The target is an ABC transporter related protein from Pseudomonadota.

Target sequence: MLDPERSIVEQLGLLDTPLAEGELRSRLALLQLDASRATQPARQLSGGERLKAALACALWRGTPAQLLLLDEPTNHLDLESVRAVEAALAGFRGALVVASHDAAFLAALAPTHTMQWHRDGWRYEPVA

Starting minibinder: GNKVYIRFTKENSSEVKALAIYYAMKMIEAKEKGEPPITGIVDEVTEKEEPVLVALYSIETGEYIEYRVSNSYIEKIIEKYLN

Structure prediction before any mutation:
């Protein structure tokens, strides 16, 4: 859980990020999260900014997450932020599980499989 | 019904893949019931096992949660739910 009293930069330091602070700020700026927001306590971030902070923690910590679960991650994000999230996830080497209705976002992620409940069982299928 | 999308890479272990499939099912179940996203993941880790690090973000709760999931727990999941 993100500590509401720590900034993103502080949180990643506690997670042993290998990134120097300058590189971290540059990557956060590409996520559309500028330096003033990256150094403020997490409780002051908007929902969209907290998503970007959470992604940074999952992706750039010293031991990256091996599985990332995203529930409707693009709801209430502007298009620029959605594109930034897509770019960040493109480099993620762990498994990704996403619930989303944003078709362009899903296409950009290049999923390999889908999961769905069909009336008499689970449907787990490769993406054609 | 609700559909969940999974992206695997060649670097994913069989344990990570099993967890991804299991949590895809759980996300669908929660959505079908109108319930909040997955919570209460059990973190049972021994010194001899390298756990799977799972990160979850939910826009509805605004929460980011990290779990360490032991291989023994994953084996129970496979046996019970994935065969």
């Amino acid at each position: 859980m993100l500590d509401p009293e720590r900034s993103i930069v502080e949180q990643l330091g506690l997670l042993d990020t290998p990134l120097a602070e300058g590189e971290l700020r540059s990557r956060l700026a590409l996520l559309q999260l500028d330096a003033s927001r990256a150094t403020q306590p997490a409780r002051q971030l908007s929902g969209g900014e907290r998503l970007k902070a959470a992604l940074a923690c999952a992706l750039w910590r010293g031991t990256p997450a091996q599985l990332l679960l995203l529930d409707e991650p693009t709801n209430h994000l502007d298009l620029e932020s959605v594109r930034a999230v897509e770019a960040a996830l493109a480099g993620f080497r762990g498994a990704l599980v996403v619930a989303s209705h944003d078709a362009a976002f899903l296409a950009a992620l290049a999923p390999t499989h889908t999961m769905q409940w069909h009336r008499d069982g689970w449907r787990y299928e490769p993406v054609a | 019904g609700n559909k969940v999308y999974i992206r695997f890479t060649k670097e994913n272990s069989s344990e990570v893949k099993a967890l991804a499939i299991y949590y895809a099912m759980k996300m669908i179940e929660a959505k079908e019931k109108g319930e909040p996203p997955i919570t209460g993941i059990v973190d049972e880790v021994t010194e001899k096992e390298e756990p799977v690090l799972v990160a979850l973000y939910s826009i509805e709760t605004g929460e980011y949660i990290e779990y360490r999931v032991s291989n023994s727990y994953i084996e129970k999941i496979i046996e019970k739910y994935l065969n």

All structures and binding outcomes here are computed, not measured.

The first design makes the replacement Y57->F in the binder's third strand and is predicted to be neutral. Losing the hydroxyl removes a hydrogen bond to the backbone of target G47, but the ring still touches target L51 and A54 and adds L55, L68 and L70. The extra nonpolar contact may offset the loss. The starting sequence remains the baseline.

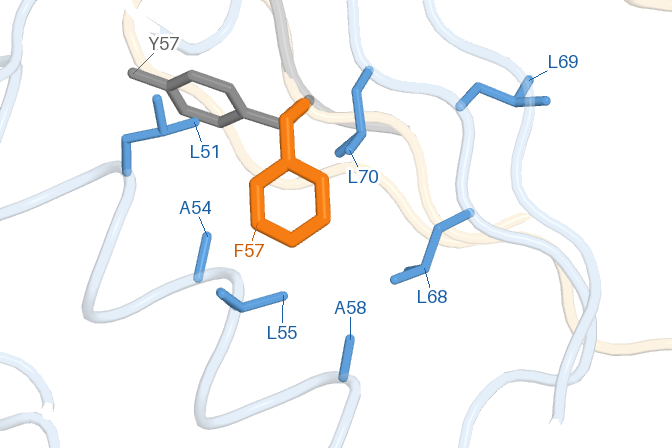
Y57->F near target L51, A54, L55, L68 and L70, with the old side chain gray, the new one orange and target residues blue. In every panel, a dashed line is a polar contact in that particular model; the text goes by what most predictions agree on, which may be fewer bonds.

K31->V, in the binder's first helix, ranks about level with the baseline and is not kept. Lysine forms a salt bridge with target D71 and touches A99, while valine makes no lasting contact. That charge pair seems to contribute little.

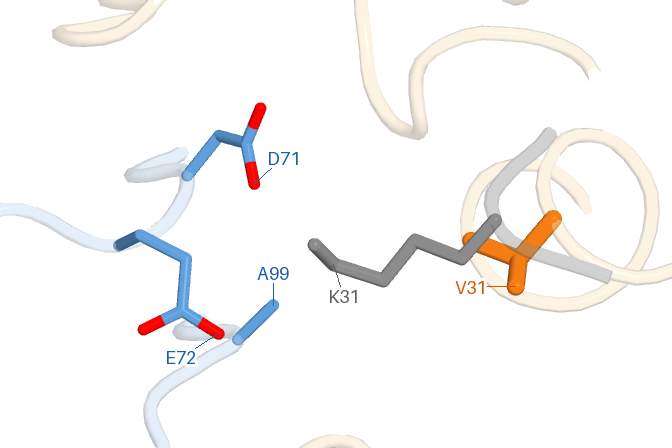
K31->V with target D71, E72 and A99.

Together, Y5->K, I28->M and L53->Y are expected to leave affinity unchanged. K5 preserves the tyrosine's contacts, including backbone pairing with target V98, and adds a hydrogen bond to T114. M28 keeps target W122 but loses M115 and Q116, and Y53 loses target A65. Gains and losses may cancel, and the baseline stands.

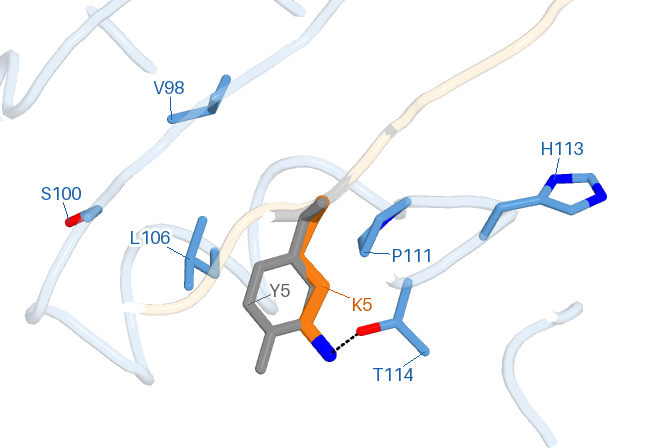
Y5->K with target V98, L106, P111 and T114.

K3->R, near the binder's N terminus, is predicted to be beneficial. Both side chains lie against target T114, but arginine hydrogen-bonds to Q116 where lysine only touches it. Farther away, binder M27 gains target L69 and V97, while the binder's third strand loses contacts, so the benefit may not be local. This design becomes the baseline.

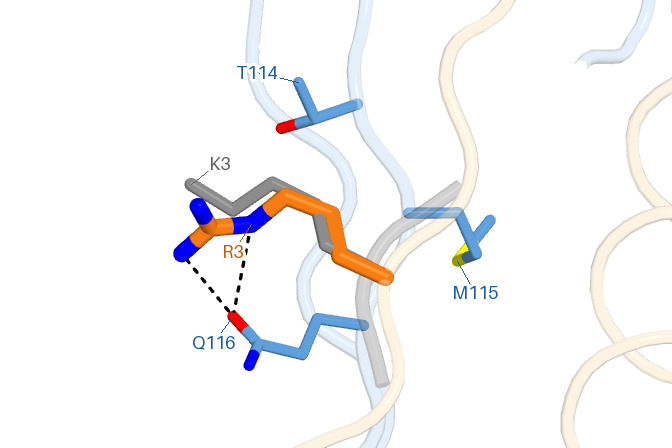
K3->R with target T114, M115 and Q116.

Y23->F, in the first helix, is inferior by the score and is dropped. Either ring rests on target L69, so the direct contact does not explain the result. Elsewhere, binder T39 loses its hydrogen bonds to the backbone of target L69 and D71, and binder G40 stops pairing with L69. The hydroxyl may support that arrangement indirectly.

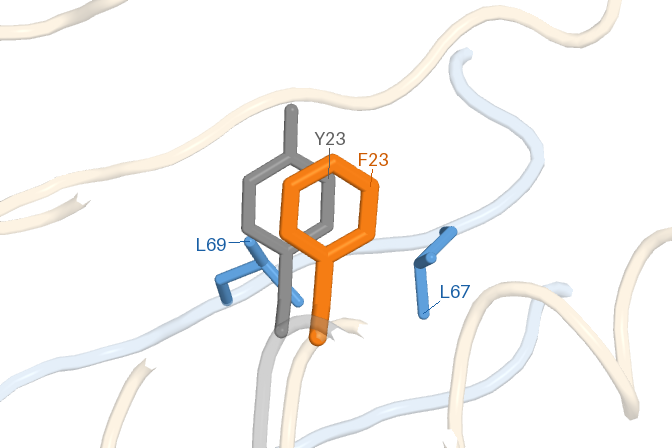
Y23->F with target L67 and L69.

The combination of I6->T, R7->E and G40->I ranks lower than the baseline. T6 gives up nonpolar contact with target V97 and H113 and gains a hydrogen bond to Y124. E7 loses arginine's hydrogen bonds to the backbone of target L89 and F92, plausibly because a carboxylate cannot donate to carbonyl oxygens. I40 still pairs with target L69. The blame cannot be assigned to one replacement, and none is kept.

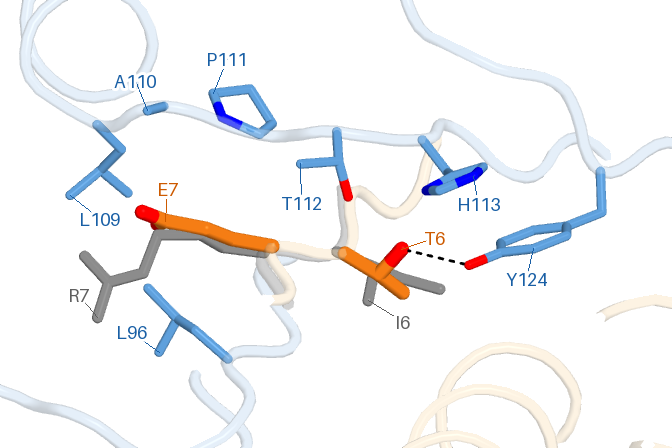
R7->E and I6->T with target L96, P111, T112, H113 and Y124.

M27->L is expected to reduce affinity and is set aside. Methionine reaches from the first helix to target L69 and V97, both hydrophobic strand residues, whereas leucine sits against D71 and A99. A flexible, unbranched chain probably fits this patch better. Binder T39 again loses its hydrogen bonds.

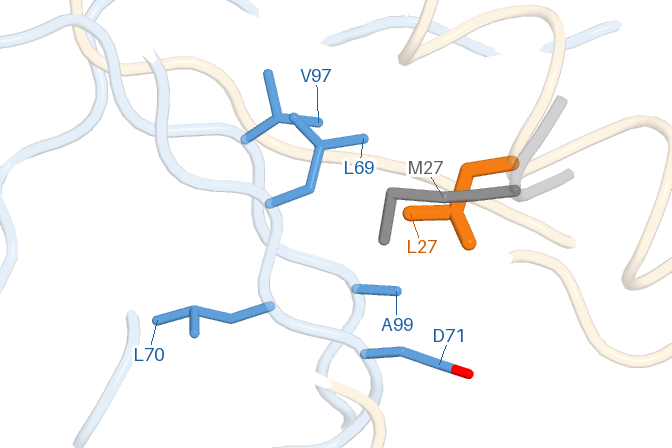
M27->L with target L69, D71, V97 and A99.

In the binder's second strand, I41->T is predicted to be deleterious. Isoleucine nestles against A54 and A58 of a target helix and L68 of a target strand. The smaller, more polar threonine holds none of them, suggesting that this spot needs hydrophobic bulk. I41 stays.

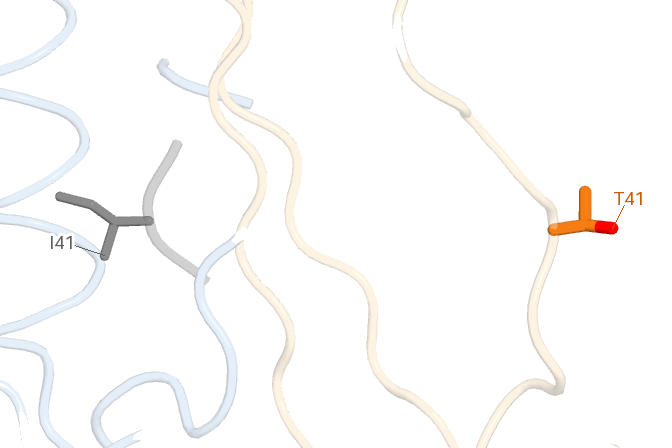
I41->T, with the old binder overlaid on the new pose and no target residue near enough to draw.

A design with N2->H, M27->L and I41->Y is also expected to hurt. Position 2 only grazes the target with either side chain. L27 again loses target L69 and V97, and Y41 fails to keep isoleucine's contacts, so size alone seems insufficient there. M27->L is already unfavorable by itself, leaving the tyrosine's share uncertain. All three are discarded.

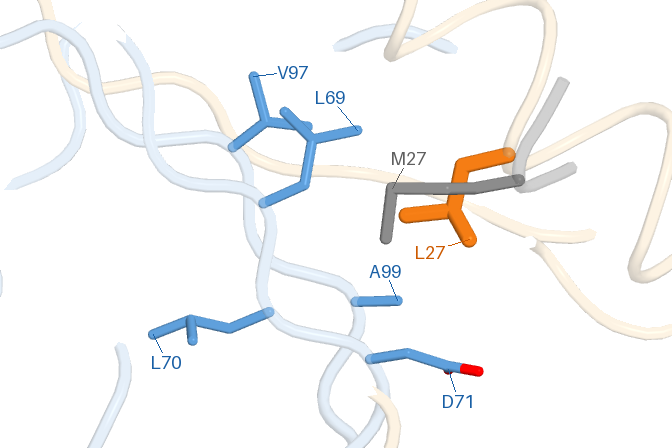
M27->L in this combination, with target L69, D71, V97 and A99.

I28->P ranks below the baseline and is rejected. Isoleucine touches target M115 and W122; with proline those contacts vanish and the binder shifts on the target. Proline lacks the amide hydrogen a helix relies on, so it may distort the first helix as well as removing a hydrophobic contact.

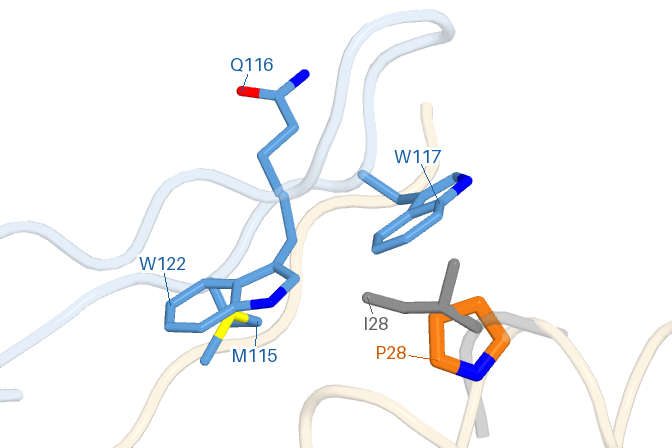
I28->P with target M115, Q116, W117 and W122.

Replacing three residues, R7->H, T39->R and Y64->M, gives a design that is inferior by the score. The shorter H7 hydrogen-bonds to the backbone of target L109 and A110 instead of L89 and F92. R39 loses threonine's bonds to target L69 and D71, and M64 loses the ring's contact with target M1. Any of these could matter, and the baseline is retained.

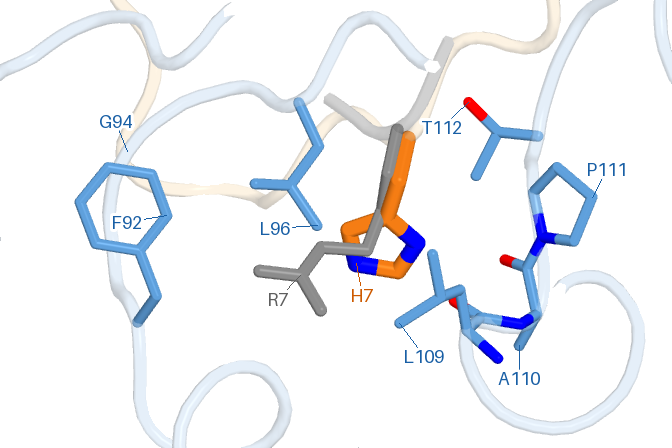
R7->H with target F92, L96, L109, A110 and P111.

M25->L is predicted to be neutral. Leucine keeps the first helix in touch with target W122 and adds M115, so either hydrophobic side chain appears to serve. The baseline keeps methionine.

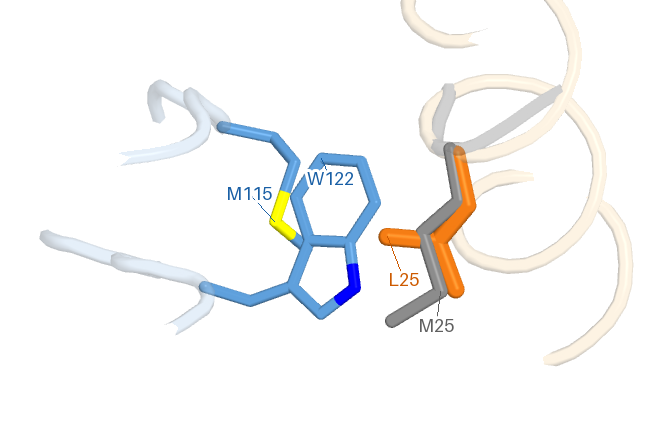
M25->L with target M115 and W122.

R3->K, Y23->R and E60->L together are expected to reduce affinity. Restoring the lower-ranking lysine removes the hydrogen bond to target Q116. R23 still touches target L69, though a charged group is probably a poor neighbor for leucine. Position 60 goes from brushing target R50 to no stable contact. Their separate effects are unresolved, and none goes forward.

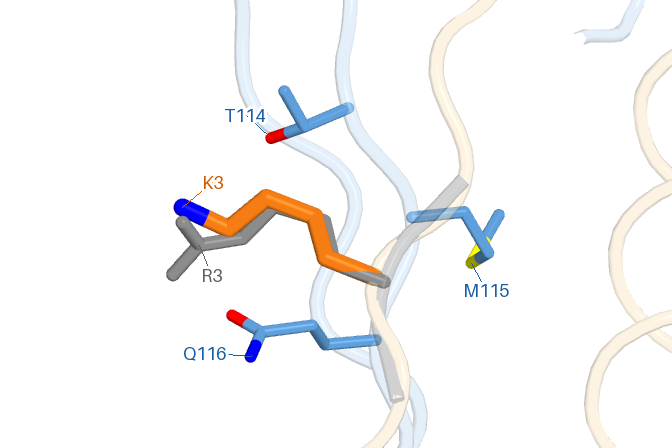
R3->K with target T114, M115 and Q116.

With E11->D, N12->H and G40->V, the design ranks lower and is not adopted. D11, one carbon shorter than glutamate, loses the salt bridge to target R93. H12 touches target G94 and A95 but loses the hydrogen bond to the R93 backbone. V40 no longer pairs with target L69. Both the loop and the strand lose polar contacts, so either could be responsible.

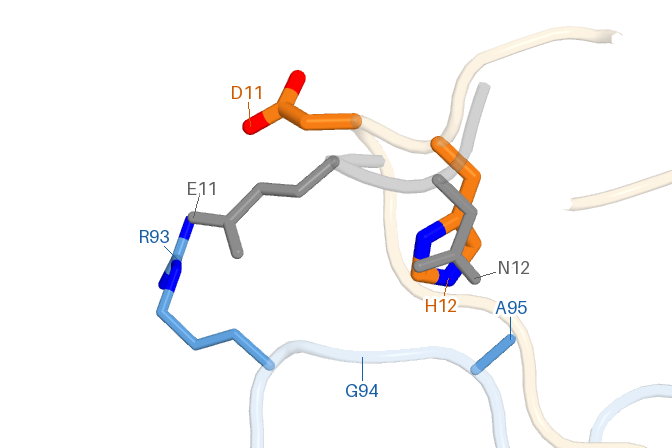
N12->H and E11->D with target R93, G94 and A95.

I38->P is predicted to be deleterious and is dropped, even though isoleucine only skims target L69 and D71. Neighboring binder T39 loses its hydrogen bond to L69, and binder M27 loses L69 and V97. Proline may constrain the loop leading into the second strand in a way that disturbs these contacts.

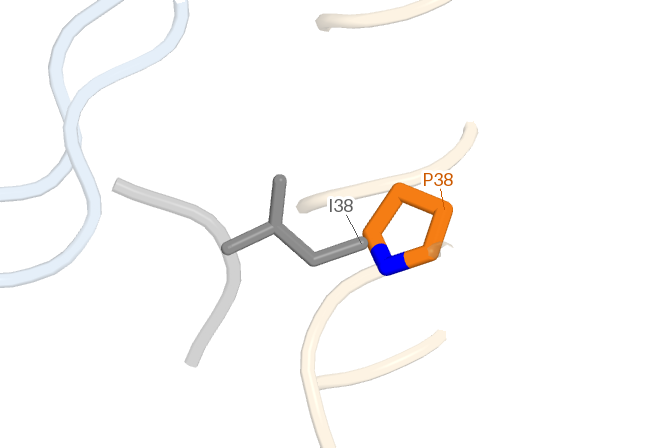
I38->P, with the old binder overlaid on the new pose and no target residue within drawing range.

The replacements R3->E, T9->L and P51->S give a design that is superior by the score. E3 touches target Q116 without arginine's hydrogen bond or its contact with T114. L9 stays against target R93 but cannot make threonine's hydrogen bond to its backbone. Position 51 has no persistent contact before or after, although releasing a proline could relax the third strand. Binder D43 gains a backbone hydrogen bond with target R61. The contacts do not clearly explain the improvement, and all three replacements are kept.

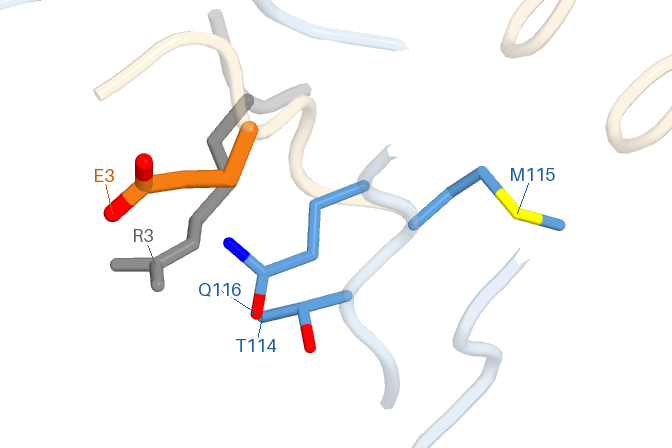
R3->E with target T114, M115 and Q116.

This last design is the best overall and ranks far above the start, with a confidently predicted interface. It differs from the starting binder by K3->E, T9->L and P51->S.

Final minibinder: GNEVYIRFLKENSSEVKALAIYYAMKMIEAKEKGEPPITGIVDEVTEKEESVLVALYSIETGEYIEYRVSNSYIEKIIEKYLN

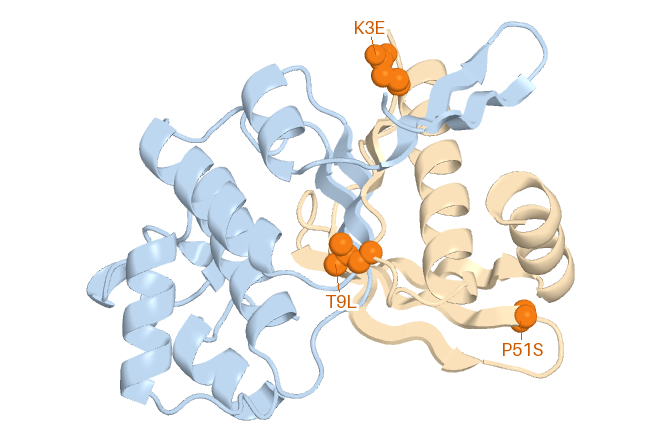
The final complex, with the target pale blue, the binder pale orange and side chains that differ from the start as orange spheres.

The predictions favor a binder that pairs backbone to backbone with this target's strands. Binder residues 4 to 7 run between target L96 and V98 on one side and T112 to M115 on the other. Binder G40 and V42 pair with target L69 and L67, a role the third strand plays in the starting model. Beside them, T39 offers a small hydroxyl side chain to the target backbone, and its bond to L69 disappears in most designs that rank below the baseline carrying R3.

Among binder side chains, the clearest preferences are flexible methionine at 27 near target V97, aliphatic isoleucine at 41 against A54, A58 and L68, a helix-compatible hydrophobic residue at 28 against M115 and W122, and tyrosine over phenylalanine at 23. R7, reaching the backbone of target L89 and F92, and E11 and N12, holding target R93, also look worth preserving, although they and T39 are only tested in combinations.

Binder position 25 accepts leucine, and position 3 needs neither a positive charge nor a hydrogen bond in the best design. Positions 31 and 57 tolerate change in the starting binder. The predictions disfavor proline at 28 or 38, leucine at 27, threonine at 41 and, less certainly, branched side chains in place of G40.